Scientist: The target is purine nucleoside phosphorylase from Gammaproteobacteria: MSDAINLRPTLLVPDWPAPANVRAFVTTRESGPSQGEFAAFNTAAHVGDNPDHVALCRRLLQKEIGDERPLLWLNQTHGARVQQIYQPDVADADAALATSNEYACVVLTADCLPVMFCNRAGTQVAVAHAGWRGLAGGVLEATIAAMNTDPDDILVVRARYFKCPV

The starting minibinder is: MEEMPMRLNLGGFVVDLSNLPDEEADRYIKKLIKIGKKKLKEGKEPTPEEVKKELPDFSGVEIFPKSKNKPYSFPIYKD

Structure prediction before any mutation:
């Protein structure tokens, strides 16, 4: 039982010129309790995995980023809604924005574009789940609008620009 | 240096753009968005046939059935 709580998920970091106080990651599928077709690290509740394993993977990720900044998990609906306020329960949205250090934003995707944002000052961070419905419906535009800052001050990274330490 | 794959799920199939240069991948994504907007207005999903028919055949573009890959998580925060 307790051996799984000591696992450390493997994290990749984006290659972007974000301020040092902005921390962004992607999880891999390694170093977790998940089994079978979900081996070894799966945080997605909607894919039919064992819910106890999903909860433990989410706890392991939370431990990695620090308990002082709870993860704002989303129920992603392939829409364009941007969650801008922390809540402890799952929020219906496909993007999230944080302007404080009181929580972490997170999205899930396998075969859709993840897009991460921050401003050059490091005072705002955001992340969006952009599948074809969300892209067509304007989720990236809605996220930028929610940041409400000069577009020249926005840094963006999407898939392909994450690196693995090798 | 390892990179994340660049894929877009169109409901029942995946378009993999990982082997395209960034400029060509961006052009392909814009065309896929146009198809998606049309299909969204019609209340329908895109098909592989529509993608192949409407878009030029690019070297390094693959179209395959929905992936069994599990989602990745993309957390971000600031101090």
């Amino acid at each position: 039982m307790s051996d799984a709580i000591n696992l450390r998920p493997t994290l990749l970091v984006p290659d972007w010129p974000a301020p040092a106080n902005v921390r962004a990651f992607v999880t891999t599928r390694e170093s977790g309790p998940s089994q079978g077709e979900f081996a070894a690290f799966n945080t997605a509740a909607h894919v039919g995995d064992n819910p106890d394993h999903v909860a433990l993977c989410r706890r392991l990720l939370q431990k990695e980023i620090g308990d002082e900044r709870p993860l704002l998990w989303l129920n992603q609906t392939h829409g364009a809604r941007v969650q801008q306020i922390y809540q402890p329960d799952v929020a219906d949205a496909d993007a999230a924005l944080a302007t404080s250090n009181e929580y972490a934003c997170v999205v899930l995707t396998a075969d859709c574009l993840p897009v991460m944002f921050c401003n050059r000052a490091g005072t705002q961070v955001a992340v969006a789940h952009a599948g074809w419905r969300g892209l067509a419906g304007g989720v990236l535009e809605a996220t930028i609008a929610a940041m409400n800052t000069d577009p020249d001050d926005i840094l963006v990274v999407r898939a392909r620009y994450f690196k693995c330490p090798v | 240096m390892e990179e994340m794959p660049m894929r877009l799920n169109l409901g029942g199939f995946v378009v993999d753009l990982s082997n395209l240069p960034d400029e060509e991948a961006d052009r392909y994504i814009k065309k896929l968005i146009k198809i998606g907007k049309k299909k969204l207005k019609e209340g329908k999903e895109p098909t592989p046939e529509e993608v192949k028919k409407e878009l030029p055949d690019f070297s390094g573009v693959e179209i395959f059935p929905k992936s069994k890959n599990k989602p990745y998580s993309f957390p971000i925060y600031k101090d």

Colleague: All the structures and binding effects here come from computation, not measurement.

Scientist: What does E45L/Y77H do to the binder? Its Glu45 forms a salt bridge with target Arg133, and its Tyr77 lies against target Arg23, Phe25, Ile65, Arg69 and Ala104.

Colleague: It is predicted to weaken binding greatly, so the starting design remains our template. The mutant has no reliable pose to inspect. Losing the salt bridge or shrinking the ring could each contribute.

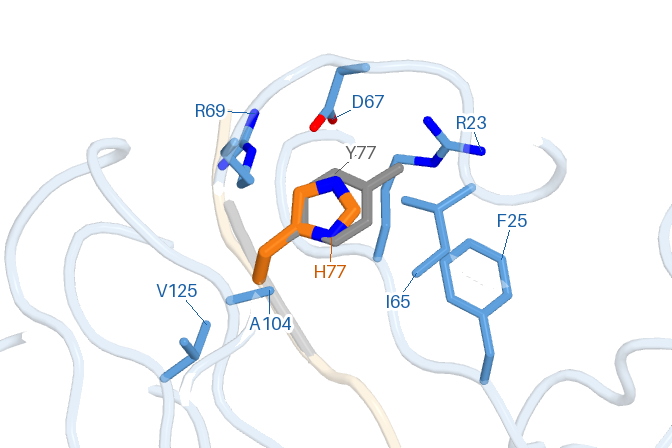
Y77H near target Arg23, Phe25, Ile65 and Arg69, with the old side chain gray, the new one orange and target residues blue. Here and below, any dashes link polar atoms that lie close in one sampled model; a bond that most other predictions lack is treated as absent in the text.

Scientist: And M4L/N9D? Binder Met4 rests on target Val26 and Phe162, while binder Asn9 makes a backbone hydrogen bond with target Asp111.

Colleague: This pair is predicted to strengthen binding and becomes the template. Both positions keep their contacts, and binder Met6 gains one with target Arg158. Leucine may suit that hydrophobic patch while being less flexible than methionine, but neither replacement can be credited alone.

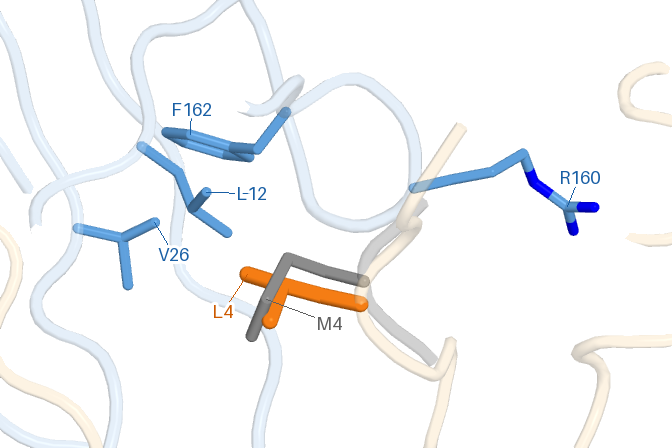
M4L beside target Leu12, Val26, Arg160 and Phe162.

Scientist: What about S73N/Y77F? Binder Ser73 hydrogen-bonds to target Thr27 and Thr43, and Tyr77 sits among the target's Arg23, Phe25, Ile65, Arg69 and Ala104.

Colleague: Predicted binding is about the same, and the template stays. Asn73 still bonds to both threonines, and Phe77 keeps the tyrosine's contacts, which suggests the hydroxyl is dispensable.

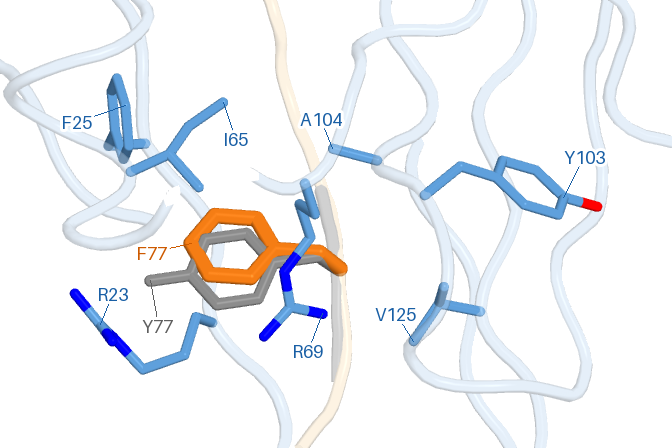
Y77F among target Arg23, Phe25, Ile65, Arg69 and Ala104.

Scientist: How does L40D/K44T fare? Binder Leu40 contacts target Ala136, and binder Lys44 only grazes target Trp132.

Colleague: Weaker binding is predicted, so we keep the template. Asp40 meets Trp132 instead of Ala136, Thr44 stays peripheral, and binder Lys39 loses Trp132. A carboxylate probably suits this nonpolar surface poorly.

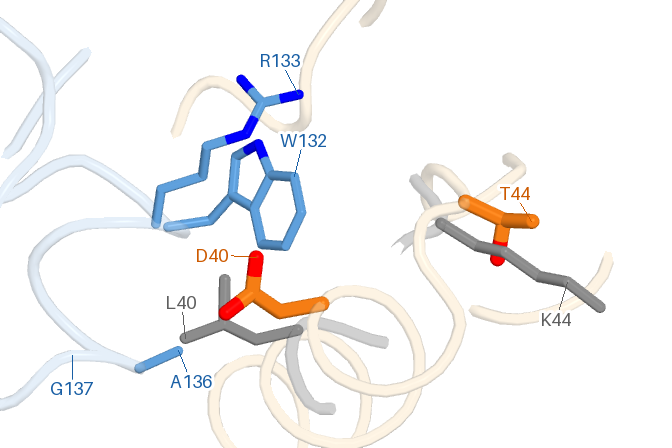
L40D/K44T near target Trp132, Arg133 and Ala136.

Scientist: In I33V/K68R, the binder's Ile33 touches target Leu135, and its Lys68 pairs with target Glu37. What happens?

Colleague: Neither is adopted, as predicted binding hardly moves. Valine still reaches Leu135 and arginine keeps the salt bridge, so the chemistry is largely preserved.

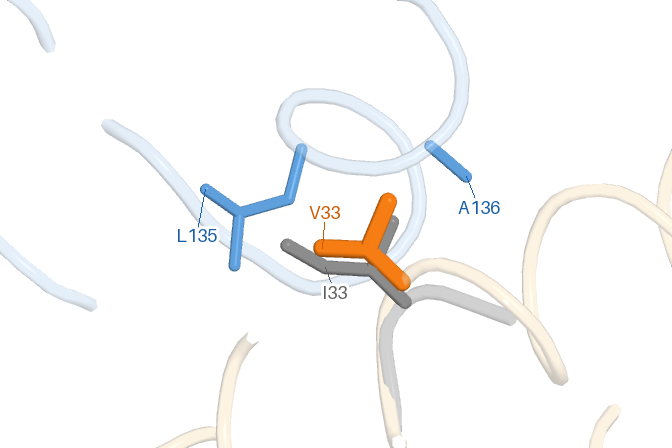
I33V beside target Leu135 and Ala136.

Scientist: Next is S18E/D79Q. Binder Ser18 bonds through its backbone to target Arg160, and binder Asp79 forms salt bridges with target Arg23 and Arg69.

Colleague: The mutant is predicted to weaken binding and is set aside. Glu18 keeps the backbone bond, while neutral Gln79 touches Arg23 but loses both salt bridges. That loss might matter, though the added charge at position 18 could too.

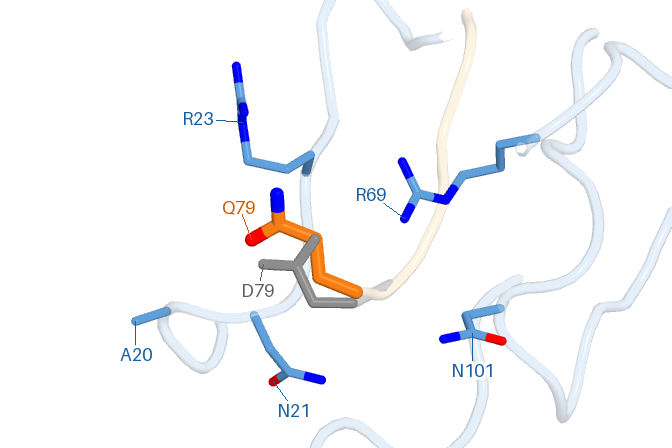
D79Q near target Asn21, Arg23 and Arg69.

Scientist: What comes of L4F/N69G? Binder Leu4 lies on target Val26 and Phe162, and binder Asn69 brushes target Ala110 and Asp111.

Colleague: There is no clear change in predicted binding, so the template stands. Phe4 additionally reaches target Pro114 and Ala159 and forms a backbone bond with target Arg160, while Gly69 stays marginal. The extra contacts bring no net gain.

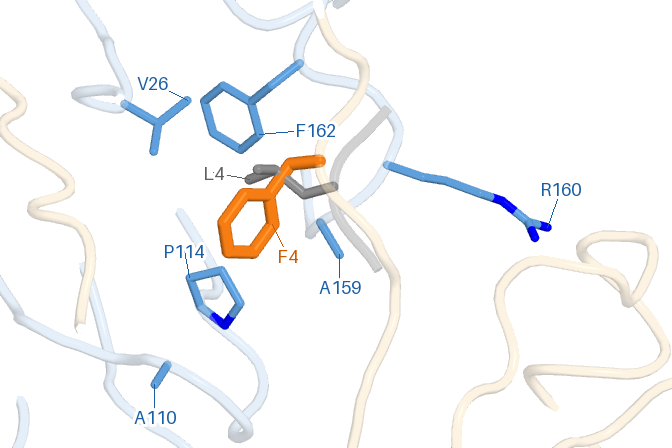
L4F among target Val26, Pro114, Ala159, Arg160 and Phe162.

Scientist: And L8I/F64I? Binder Leu8 contacts target Gly131 and Leu135, whereas binder Phe64 has no consistent contact with the target.

Colleague: These replacements are predicted to strengthen binding, and both enter the template. Ile8 touches target Leu113 and Leu135, and neighbouring Asp9 gains target Cys112 and a backbone bond to target Trp132. Beta-branched isoleucine may steady this binder strand. Ile64 stays off the interface but could act through the fold.

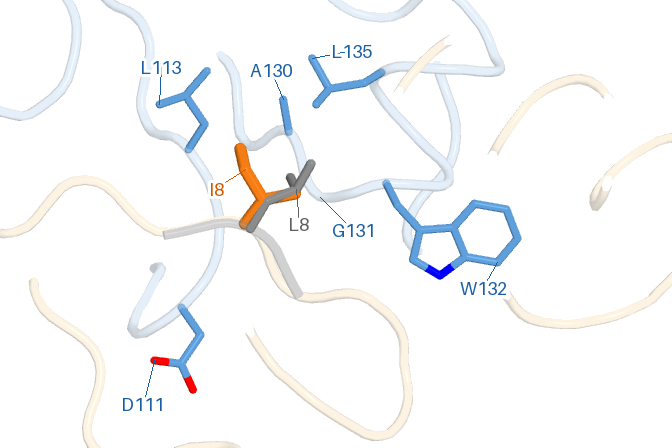
L8I near target Leu113, Gly131, Trp132 and Leu135.

Scientist: What does K68H/D79K do? Binder Lys68 now just skims target Glu37, and Asp79 pairs with the target's Arg23 and Arg69.

Colleague: Binding is predicted to stay much the same, and the template is unchanged. His68 makes no lasting contact. Lys79 loses the salt bridges but lies against target Asn21 and Arg23, and binder Tyr77 gains a hydrogen bond to Arg23. Those bridges therefore seem nonessential, and their loss alone is a doubtful explanation for S18E/D79Q.

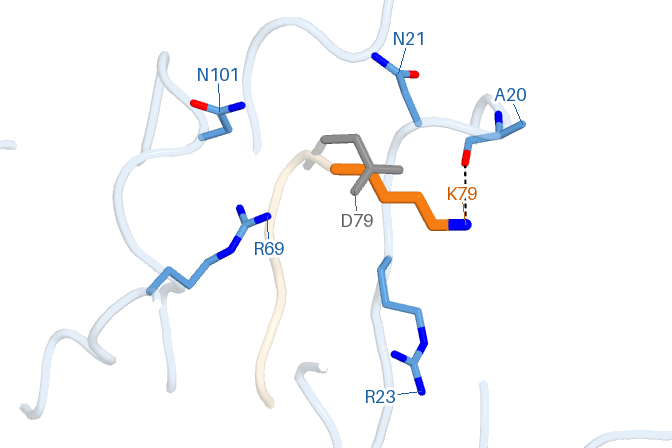
D79K near target Asn21, Arg23 and Arg69.

Scientist: How about R7N/L40S? Binder Arg7 forms a salt bridge with target Asp111, and Leu40 covers the target's Trp132 and Ala136.

Colleague: A large drop in binding is predicted, so the template holds. Asn7 offers Asp111 a hydrogen bond but no charge, Ser40 scarcely reaches Trp132, and binder Ser67 loses a bond to Asp111. Lost charge pairing and lost hydrophobic cover may both contribute.

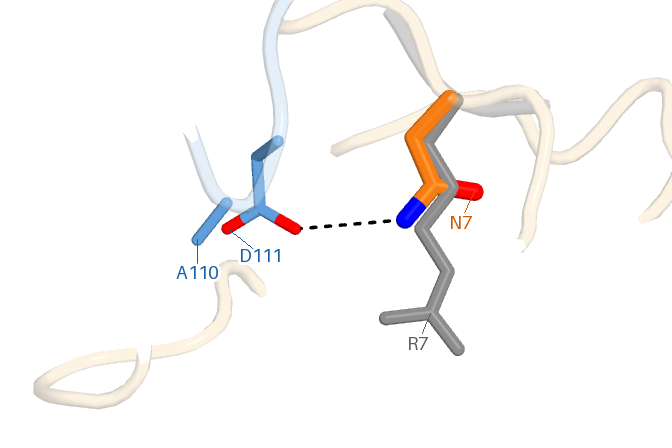
R7N beside target Ala110 and Asp111.

Scientist: Now K38R/P71Y. Binder Lys38 has no stable target contact, and binder Pro71 sits on target Ala44, Leu108 and Thr109.

Colleague: Stronger binding is predicted, making this the new template. Tyr71 keeps those partners, adds target His46, Val47 and Ala110, and hydrogen-bonds to His46. Arg38 remains away from the target. The larger ring with its polar tip is the likelier cause, though it isn't tested alone.

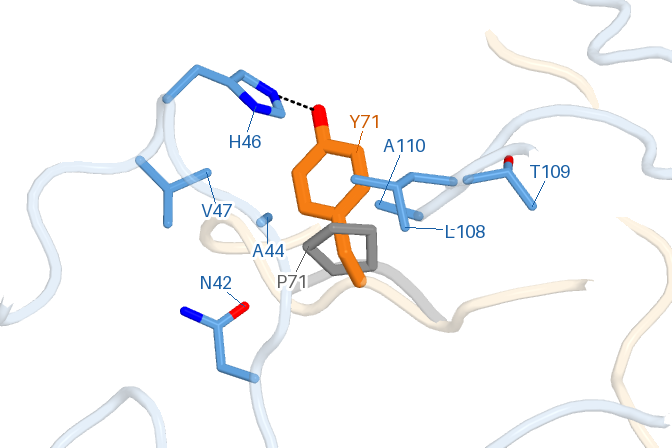
P71Y among target Ala44, His46, Val47, Leu108 and Thr109.

Scientist: What of L10M/K78L? Binder Leu10 leans on target Trp132, and binder Lys78 on target Thr99, Ser100 and Thr123.

Colleague: The prediction is essentially unchanged binding, so neither is kept. Met10 retains Trp132 and adds a backbone bond to it, while Leu78 also reaches target Asn101, Gln124 and Val125. The lysine's charge appears unnecessary.

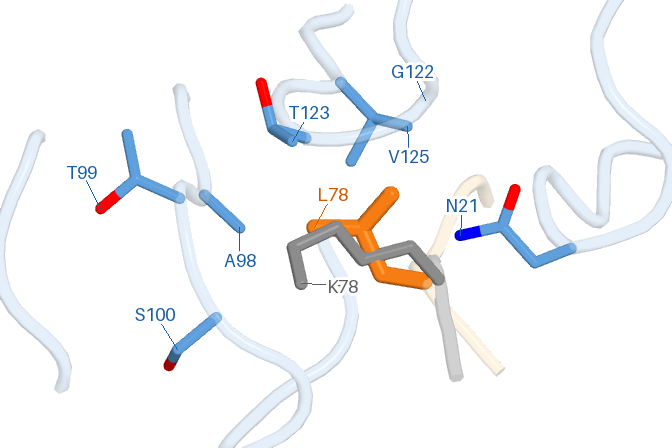
K78L near target Thr99, Ser100, Thr123 and Val125.

Scientist: And E45L/K70M? Binder Glu45 pairs with target Arg133, and binder Lys70 lies along target Arg29.

Colleague: This is predicted to weaken binding sharply, and the template stays. Leu45 touches target Trp132 but gives up the salt bridge, and Met70 only grazes Arg29. Both mutants with E45L fare very poorly, which points to that bridge, although each has a second replacement.

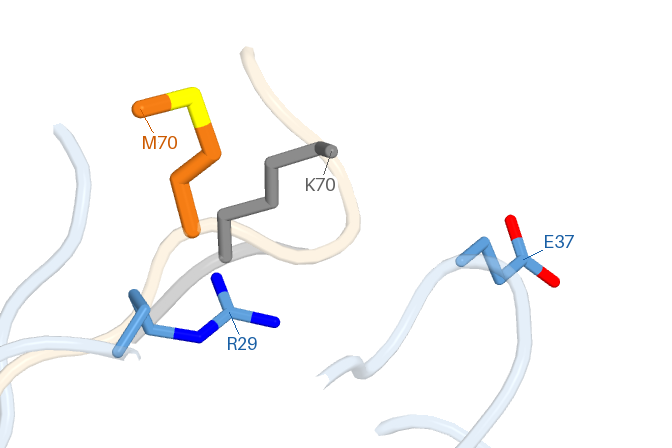
K70M near target Arg29 and Glu37.

Scientist: What about Y72F/I76V? Binder Tyr72 contacts target Val26, Thr28 and Arg29. Binder Ile76 sits in a hydrophobic pocket that includes target Trp16, Val22, Ala24, Met116 and Val125.

Colleague: Predicted binding holds level, and we keep the template. Phe72 retains its partners, while Val76 loses Trp16, Val22 and Met116. Both keep their backbone bonds to the target, which may explain why the trimming is tolerated.

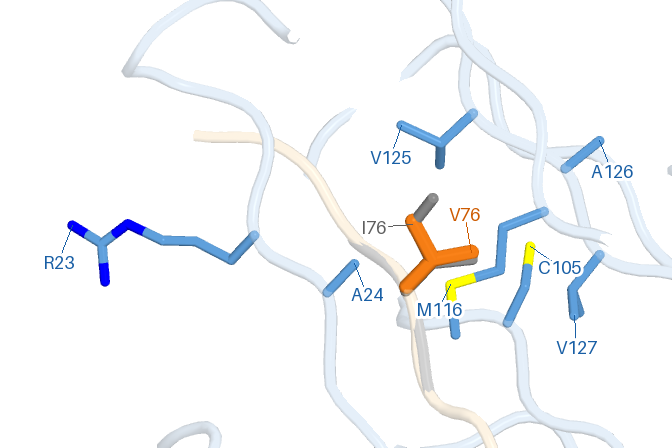
I76V among target Ala24, Cys105, Met116, Val125 and Val127.

Scientist: How does G11N/S67A turn out? Binder Gly11 brushes target Trp132, and binder Ser67 bonds to target Asp111 through both backbone and hydroxyl.

Colleague: It is predicted to weaken binding and isn't carried forward. Ala67 keeps only the backbone bond, and Asn11 gains nothing. The missing hydroxyl is a plausible cause, though the loop may also need glycine's flexibility.

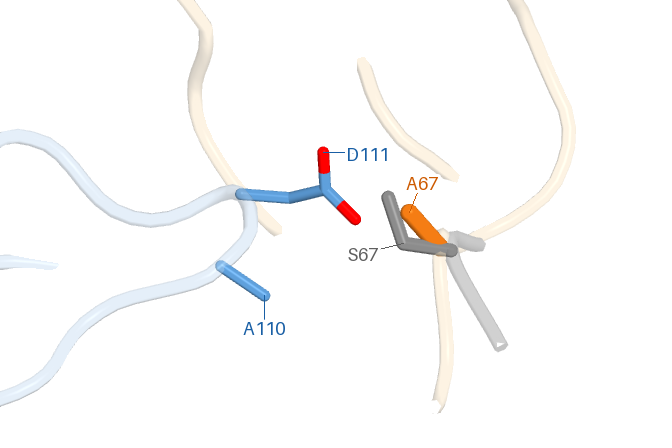
S67A beside target Ala110 and Asp111.

Scientist: And L40Y/D79Q? Binder Leu40 rests on target Trp132 and Ala136, and Asp79 bridges to the target's Arg23 and Arg69.

Colleague: Much weaker binding is predicted, leaving the template in place. Tyr40 adds target Gly137, but binder Ile8 loses target Leu135 and binder Lys39 loses Trp132. Gln79 forms no salt bridges. Since Lys79 is tolerated without them, I suspect the bulky ring disturbs nearby packing, though glutamine may share the blame.

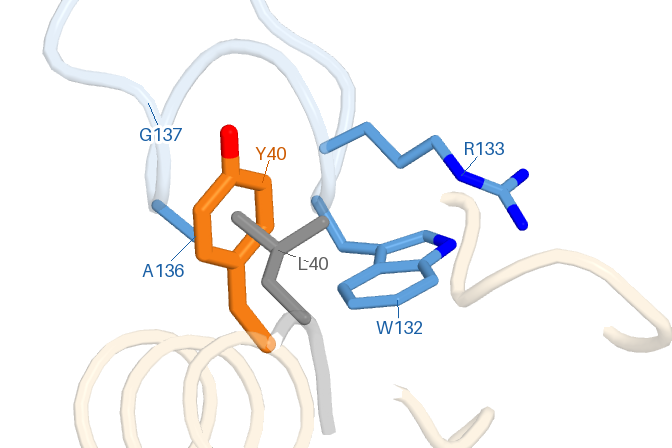
L40Y near target Trp132, Ala136 and Gly137.

Scientist: What does G36F/Y77Q do? Binder Gly36 lightly touches target Trp132 and Ala136, while Tyr77 contacts the target's Arg23, Ile65, Arg69 and Ala104.

Colleague: The pair is predicted to weaken binding, so the template remains. Phe36 presses on target Trp132, Leu135 and Ala136, while Gln77 loses side-chain packing with Arg23 and Ile65. Position 77 may need a large hydrophobic ring, or Phe36 may crowd the interface.

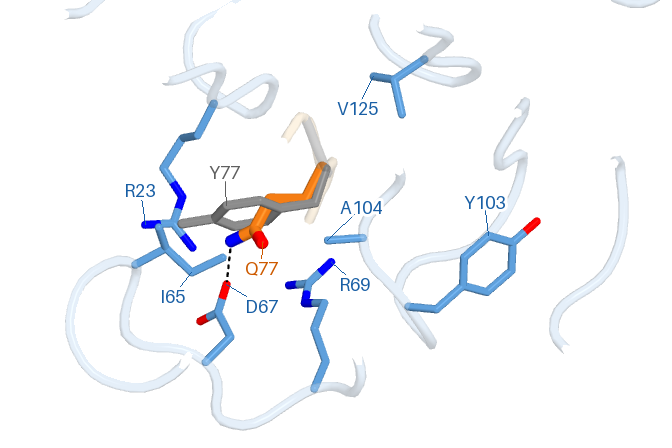
Y77Q among target Arg23, Ile65, Arg69 and Ala104.

Scientist: And L4F/K37G? Binder Leu4 contacts target Leu12, Val26 and Phe162, and binder Lys37 rests on target Ala136.

Colleague: The predictions show weaker binding, and it is not adopted. Phe4 loses Leu12 and Phe162, and Gly37 hardly reaches Ala136. L4F is tolerated in an earlier template, so glycine loosening the binder's helix is a reasonable suspect, but Phe4 also fits differently here.

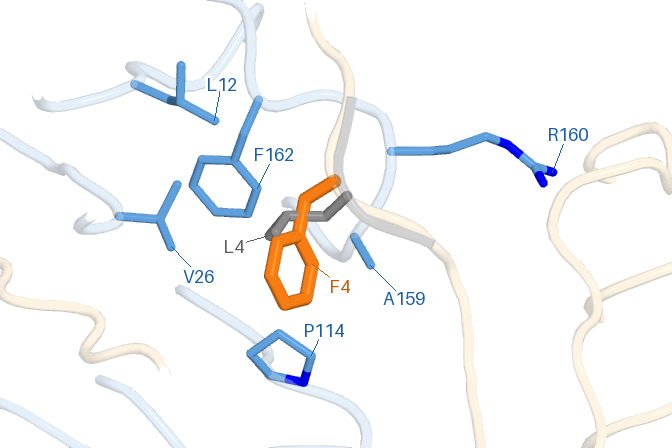
L4F near target Leu12, Val26, Arg160 and Phe162.

Scientist: Which design comes out best?

Colleague: The template carrying M4L/L8I/N9D/K38R/F64I/P71Y, which is predicted to bind far more strongly than the start, in a confidently modelled pose: MEELPMRIDLGGFVVDLSNLPDEEADRYIKKLIKIGKRKLKEGKEPTPEEVKKELPDFSGVEIIPKSKNKYYSFPIYKD

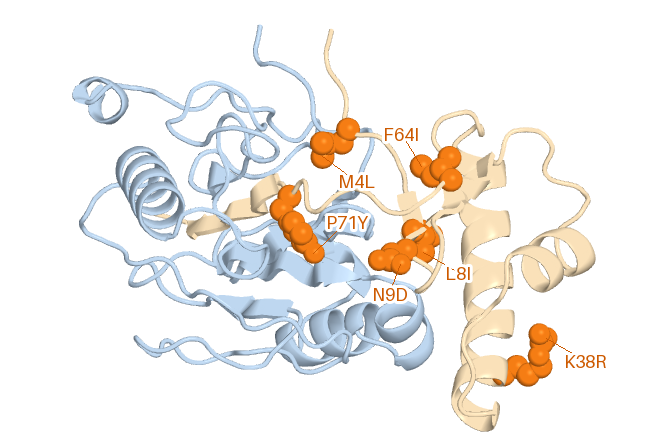
The final complex, with the target pale blue, the binder pale orange and side chains that differ from the start as orange spheres.

Scientist: So what does this target want from a binder?

Colleague: The predictions favor a binder strand at positions 72 to 77 that pairs its backbone with the target's strands. It carries aromatic rings at 72, 74 and 77 and a branched hydrophobic residue at 76, although Phe74 is never varied. Just before it, tyrosine at 71 is favored, reaching target His46 and Val47.

Elsewhere they favor leucine at binder position 4, against target Val26 and Phe162, and isoleucine at 8 and leucine at 40, around target Trp132, Leu135 and Ala136. The polar contacts to preserve are binder Arg7 and Ser67 with target Asp111, and binder Glu45 with target Arg133. Binder positions 68 and 78 look more forgiving.

They disfavor charged, small polar or bulky aromatic residues at 40, leucine at 45, histidine or glutamine at 77, glutamine at 79 and glycine at 37. Because replacements come in pairs, each preference is an inference, and extra contacts alone do not guarantee stronger predicted binding.